Biochemist: The target is an acyl carrier protein from Micromonosporaceae, possibly just one domain of it: MNRPDVTAYLQRVITERLGRPVGMGDTLLDQTGFDSLAIVAVIDRVETDLGLEMDPDLLVPETFTDLGTLTEAVCRSDSRGTT

The starting binder is a nanobody, numbered sequentially along its chain: QVQLAESGGGLVQAGGSLRLSCAASGRRFIVLEMGWFRQAPGKERDFVAGIDWFTGRTYYADSVKGRFTITRDNYKNTLYLQMDSLKPEDTAVYYCKGEIWGQSRGDLSDVWGQGTLVTVSS

Backbone model:
Amino acid sequence: MNRPDVTAYLQRVITERLGRPVGMGDTLLDQTGFDSLAIVAVIDRVETDLGLEMDPDLLVPETFTDLGTLTEAVCRSDSRGTT
Amino acid sequence: QVQLAESGGGLVQAGGSLRLSCAASGRRFIVLEMGWFRQAPGKERDFVAGIDWFTGRTYYADSVKGRFTITRDNYKNTLYLQMDSLKPEDTAVYYCKGEIWGQSRGDLSDVWGQGTLVTVSS
């Protein structure tokens, strides 16, 4: 998947998890319901759906600041996608 | 396997302070939540304080609120408990607990440390 497709996918997954929309300007960790359990669920979903393993060095709170930081982490971890 | 290692226990006079540490180590894991529990002689293990790892939101038992402060260093995967205004009833073995995900894909597990003794004398 390219970067815009990853962002759209992540936005959809997080929106489904929270039950409300999130946008590019939102700080994810400030969102009610986006706690550590929700984050692990998102990571598990991403790894399953995209067939990748997130880089362990990126599994830190800073990665989950917003959709942009999360998109970059997924793209950097993608062993099957972008060259 | 993720391991938790507590340190910082000891003997302290009532009204004194002590700082506990708990370091999480392992290969590939995500900490969801960490906390402190304590077990006094003849009693069950009781919740003391916890922190949601990613958001930093903290939770305290009523008996320690205002006296104990839980913090974390997310880069070191280390949990801290600052204990101030200690009382004899705080005497217990203090256990670190972690809710950990990512030991091979998929499983959420609870991990406990071996405990560190805190004794508060009159």

How does it sit?

Structural biologist: Every structure and outcome here is computed rather than measured. The nanobody's L32, D52, W53 and F54 hydrogen-bond to the target's helical S36. Binder I30 and W101 lie against target V40, while binder R28 forms salt bridges with target E47 and E53. From the framework, N74 and Y75 reach target P61 and E62.

Biochemist: With that as the incumbent, is binding preserved in the F54->L variant?

Structural biologist: No, predicted binding is reduced. In CDR2, F54 nestles against target S36, I39, V60, P61 and F64. Leucine is hydrophobic too, but probably covers this patch less fully. The variant cannot be placed reliably, so its contacts are unknown.

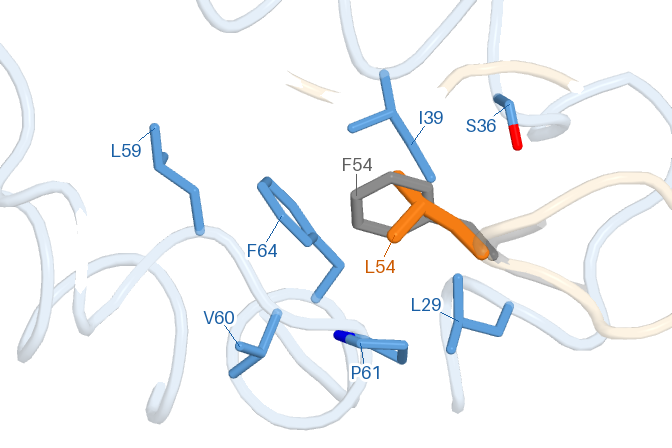
F54->L near target I39, V60, P61 and F64, with the old side chain gray, the new one orange and target residues blue. Dashes in these pictures mark polar contacts in a single prediction; the text goes by what most predictions agree on, which may be fewer bonds.

Biochemist: Does I30->T/D52->G/F54->Y improve complementarity?

Structural biologist: No, modelled binding worsens sharply, and the pose is uncertain. Threonine brings polarity where CDR1's I30 meets target V40, I43 and L59. Glycine removes the side chain that bonds to target S36, and tyrosine adds a hydroxyl at a hydrophobic patch. Any of these could contribute.

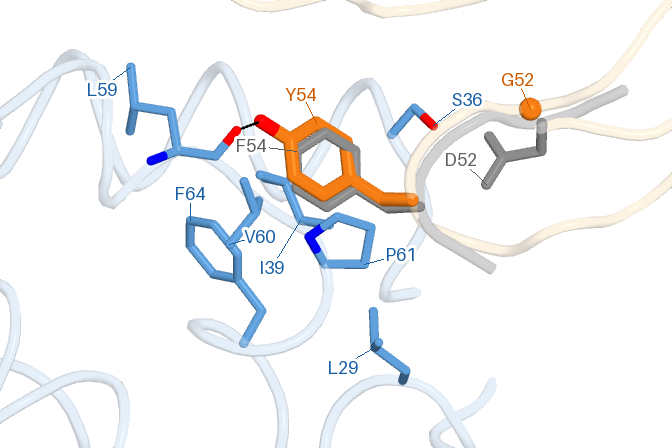
F54->Y and D52->G near target S36, I39 and F64.

Biochemist: Does F54->G/R105->I/G106->L raise, lower or preserve binding?

Structural biologist: It lowers predicted binding greatly, leaving no dependable pose. Binder R105 and G106, in CDR3, have no lasting target contact to lose. That makes the missing ring at 54 the likeliest cause, though it isn't isolated.

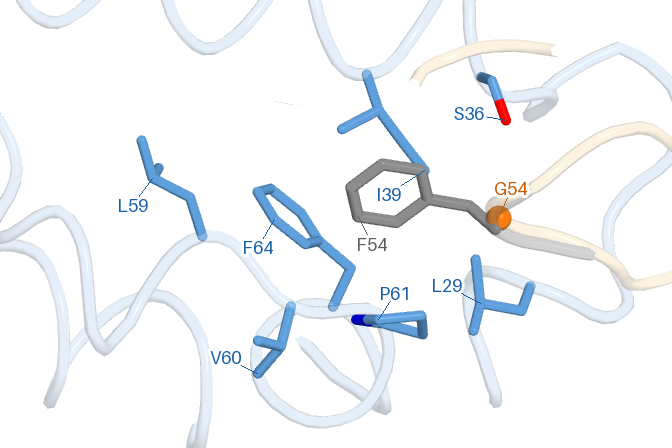
F54->G near target I39, P61 and F64, with the variant laid onto the earlier design's pose.

Biochemist: Does binding survive W101->Y?

Structural biologist: Yes, it is predicted to be essentially preserved. This CDR3 tryptophan rests against target V40 and D44. Tyrosine keeps the V40 contact and hydrogen-bonds to D44, perhaps offsetting its smaller surface. With no clear gain, the incumbent stays.

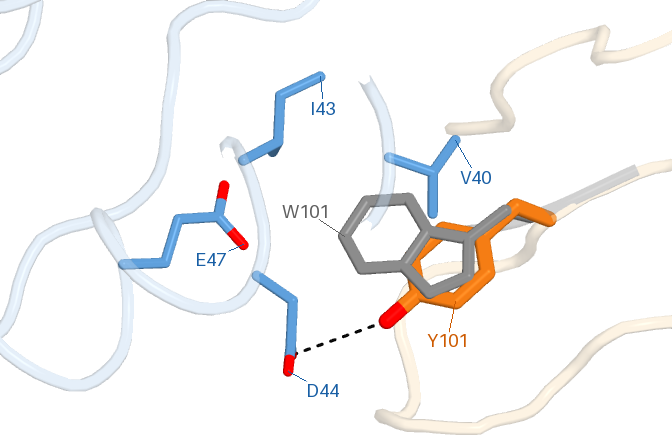
W101->Y beside target V40 and D44.

Biochemist: Is the fit improved by L32->I/D52->H/R105->K?

Structural biologist: No, computed binding worsens, and the placement is doubtful. CDR1's L32 touches target S36, L37 and V40, while R105 has no regular partner. Both get conservative replacements. Histidine is the bigger chemical change and may disrupt D52's hydrogen bonds to target S36, but the effects can't be separated.

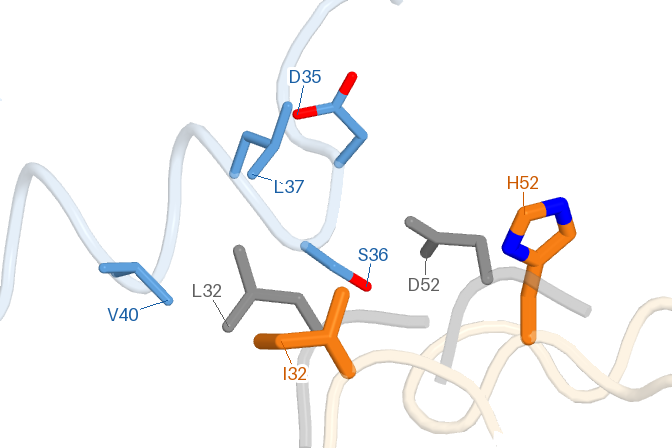
L32->I and D52->H near target D35, S36, L37 and V40.

Biochemist: Which way does D52->E/F54->L/R105->N move binding?

Structural biologist: Down, in the prediction, with no trustworthy pose. F54->L already hurts alone. Glutamate keeps D52's charge but may overreach target S36; its share, like that of the swap at 105, is unknown.

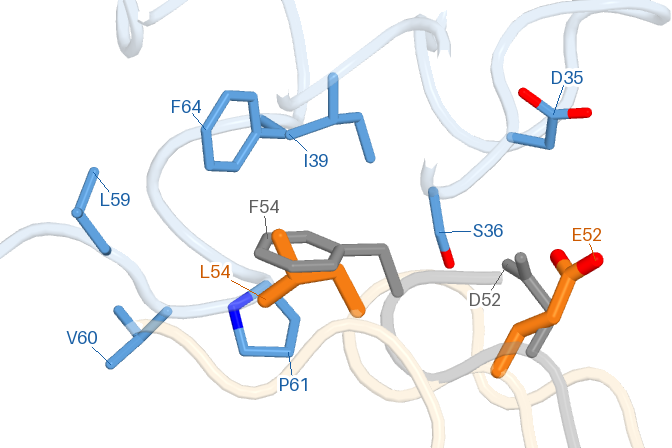
F54->L and D52->E near target D35, S36, I39 and F64.

Biochemist: Is binding preserved with W101->F?

Structural biologist: Yes, predicted binding is about the same, and the incumbent stands. Phenylalanine still leans on target V40 but loses D44. All three aromatics perform similarly, suggesting that a ring against V40 suffices.

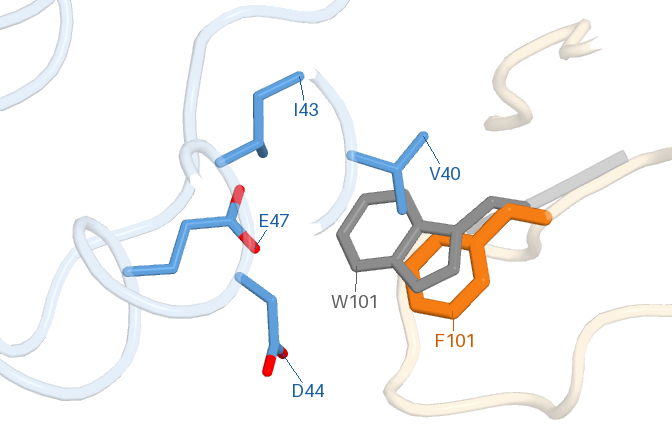
W101->F beside target V40 and D44.

Biochemist: Does D52->T make a better interface?

Structural biologist: No, modelled binding worsens. D52 in CDR2 sits near the target's D35, and threonine removes that like-charge pairing. But aspartate also hydrogen-bonds to both the side chain and backbone of target S36. I infer those bonds outweigh the repulsion, though the variant's pose is too uncertain to check.

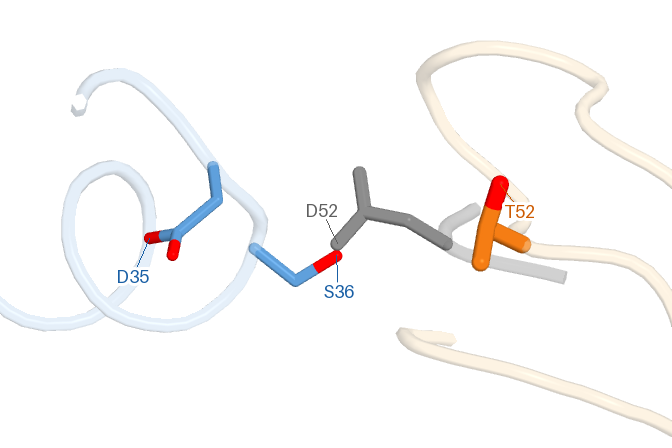
D52->T beside target D35 and S36.

Biochemist: Does R28->K/F54->L/L108->P raise, lower or preserve binding?

Structural biologist: It lowers predicted binding, and the position on the target is unresolved. Lysine keeps the charge of CDR1's R28 but may bridge target E47 and E53 less well. Proline constrains CDR3 where L108 only grazes target L37. F54->L could explain the drop by itself.

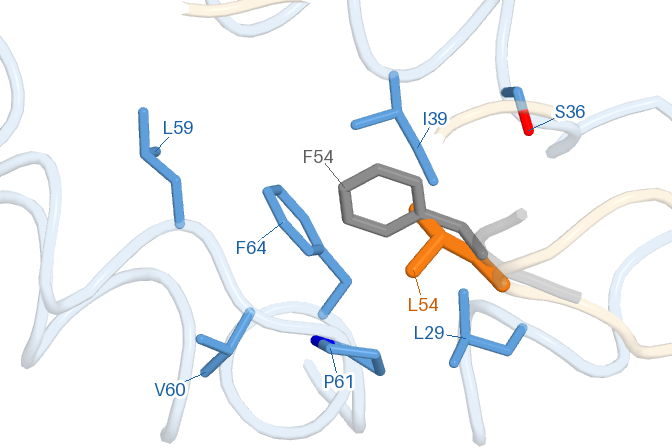
F54->L near target I39, V60, P61 and F64.

Biochemist: Does binding hold in R28->K/D52->E/F54->N?

Structural biologist: No, it is predicted to fall steeply, without a credible pose. Both charges are retained, though their geometry changes. Small, polar asparagine seems especially ill suited to the hydrophobic patch around target I39 and F64, but all three swaps alter contacting residues.

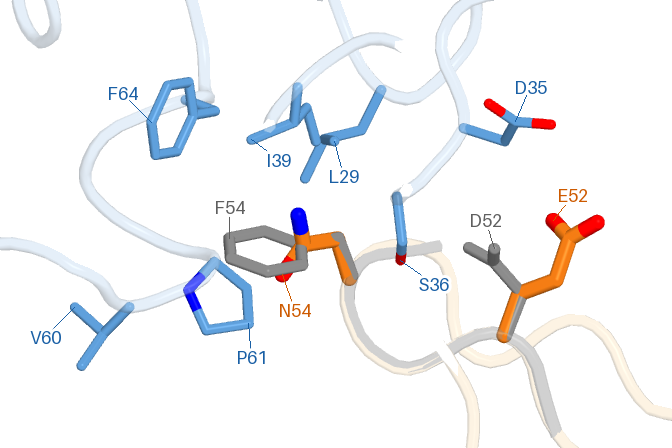
F54->N and D52->E near target S36, I39 and F64, with the variant laid onto the earlier design's pose.

Biochemist: Does L32->F improve complementarity?

Structural biologist: No, computed binding worsens. Leucine lies against S36, L37 and V40 on the target helix, with its backbone bonded to S36. A rigid ring may be too bulky there, although no reliable pose shows a clash.

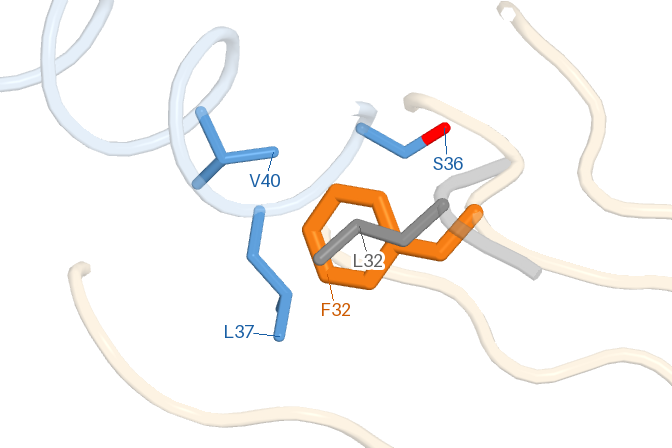
L32->F beside target S36, L37 and V40.

Biochemist: What does G106->P do to binding?

Structural biologist: It roughly preserves it in the prediction. Neither residue keeps in contact with the target, and CDR3 apparently tolerates the stiffer backbone. The swap isn't carried forward.

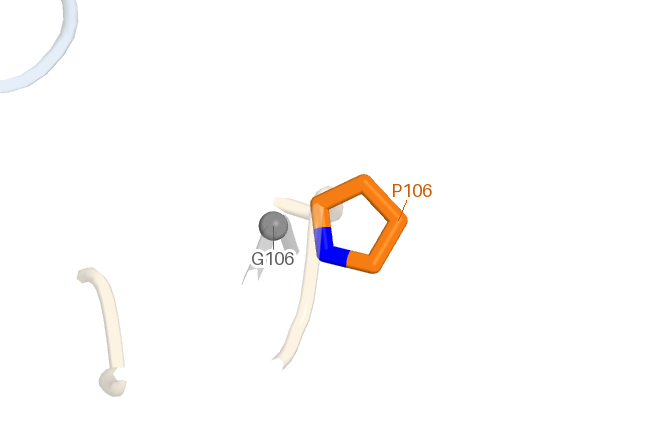
G106->P, with the old binder laid onto the new pose and no target residue close enough to draw.

Biochemist: Is binding preserved in the Q103->R variant?

Structural biologist: Preserved and greatly improved, the prediction says. CDR3's glutamine has no consistent partner, whereas arginine forms salt bridges with target E47 and E53. Binder R28 gives up its E47 bridge and its close packing with E53, though that salt bridge remains, and binder I30 loses target V40. A long, positive side chain between these acids evidently more than compensates. This becomes the incumbent.

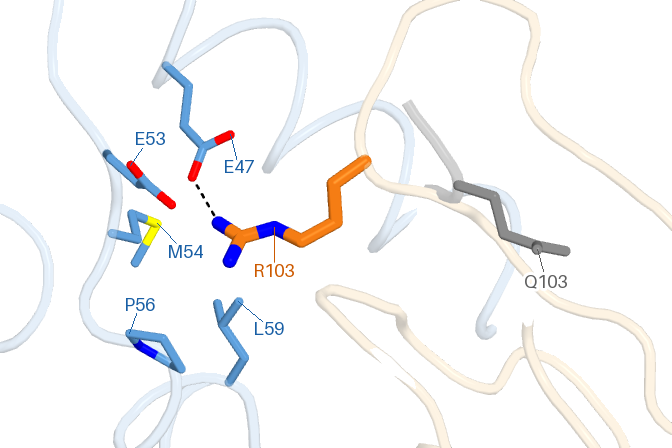
Q103->R near target E47, E53 and M54, with the old binder laid onto the new pose.

Biochemist: On that background, does F54->R/T55->R/R105->W improve the fit?

Structural biologist: No, modelled binding is far worse, with no settled pose. Binder T55 only brushes the target around F34 and D35, as R105 now does at D44. F54, however, covers the hydrophobic patch, now including target L59. Putting a charge there is plausibly the main cost, though it isn't tested alone.

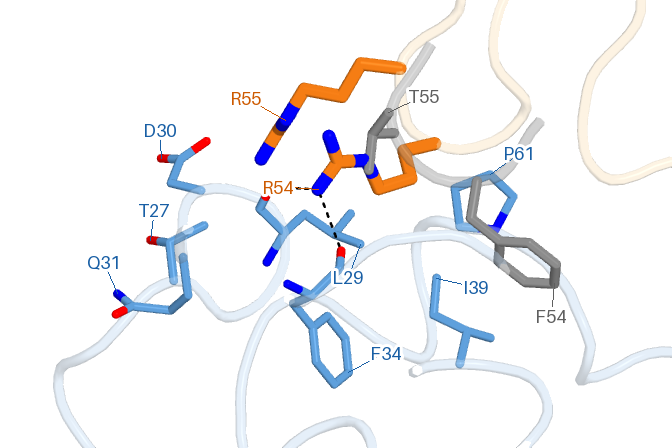
F54->R and T55->R near target L29, F34, I39 and P61.

Biochemist: Does L32->I/W101->Y/L108->I raise, lower or preserve binding?

Structural biologist: It raises predicted binding, and this variant becomes the incumbent. I32 keeps leucine's contacts, and I108 still just skims target L37. Y101 loses target I43, which tryptophan touches on this background, but gains a hydrogen bond to D44. Binder I30 regains target V40, while binder Y75 loses its hydrogen bond to E62. No single swap earns the credit: W101->Y alone was neutral earlier, and L32->I also appeared in a poorer variant.

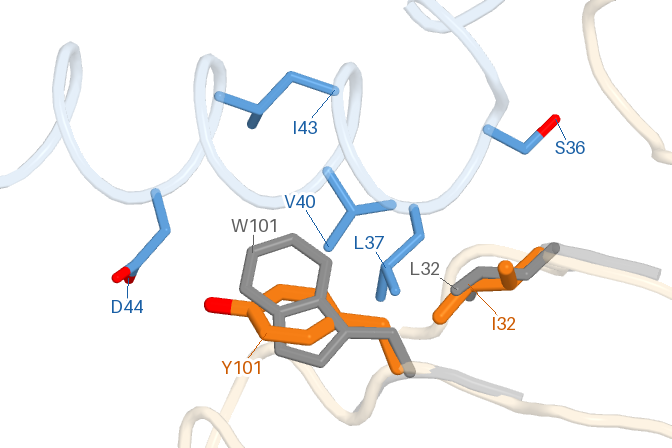
L32->I and W101->Y near target S36, L37, V40 and D44.

Biochemist: Is binding preserved with R28->T/I30->V/D52->G?

Structural biologist: No, predicted binding is much reduced, and the pose is unclear. Threonine cannot form R28's salt bridge with target E53, valine offers less surface to target V40, I43 and L59, and glycine lacks D52's carboxylate for target S36. These losses may add up.

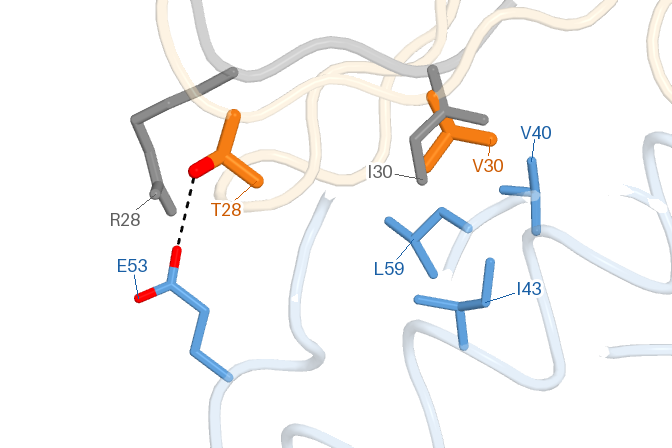
I30->V and R28->T near target V40, I43, E53 and L59.

Biochemist: Which design comes out best overall?

Structural biologist: The one carrying L32->I/W101->Y/Q103->R/L108->I. It has a confidently modelled interface and is predicted to bind far better than the start: QVQLAESGGGLVQAGGSLRLSCAASGRRFIVIEMGWFRQAPGKERDFVAGIDWFTGRTYYADSVKGRFTITRDNYKNTLYLQMDSLKPEDTAVYYCKGEIYGRSRGDISDVWGQGTLVTVSS

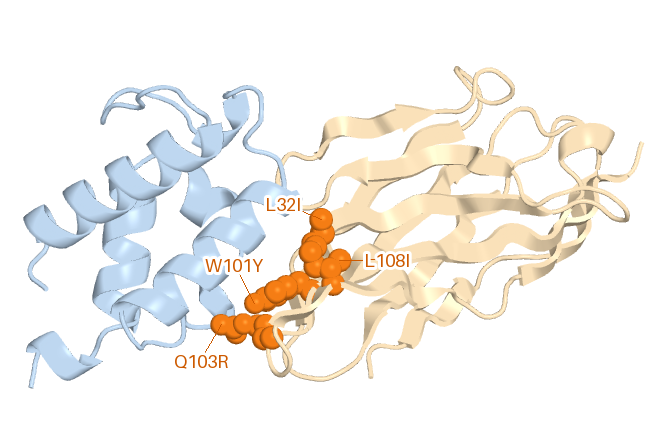
The whole final complex, with the target pale blue, the binder pale orange and side chains that differ from the start as orange spheres.

Biochemist: So what does this target want from a binder?

Structural biologist: The predictions favor arginine at binder position 103, the clearest gain, pairing with target E47 and E53 and bonding to the M54 backbone, while R28 also engages E53. They favor phenylalanine at 54 on the patch around target I39, V60, P61 and F64, and aspartate at 52 for hydrogen bonding to target S36. Around target V40, they favor isoleucine at 30, leucine or isoleucine at 32, and an aromatic at 101, where tyrosine also bonds to D44.

They disfavor phenylalanine at 32, giving up D52 just to remove a like charge, and replacing F54. Every variant altering 52 or 54 fares worse, although only D52->T and F54->L are tested singly.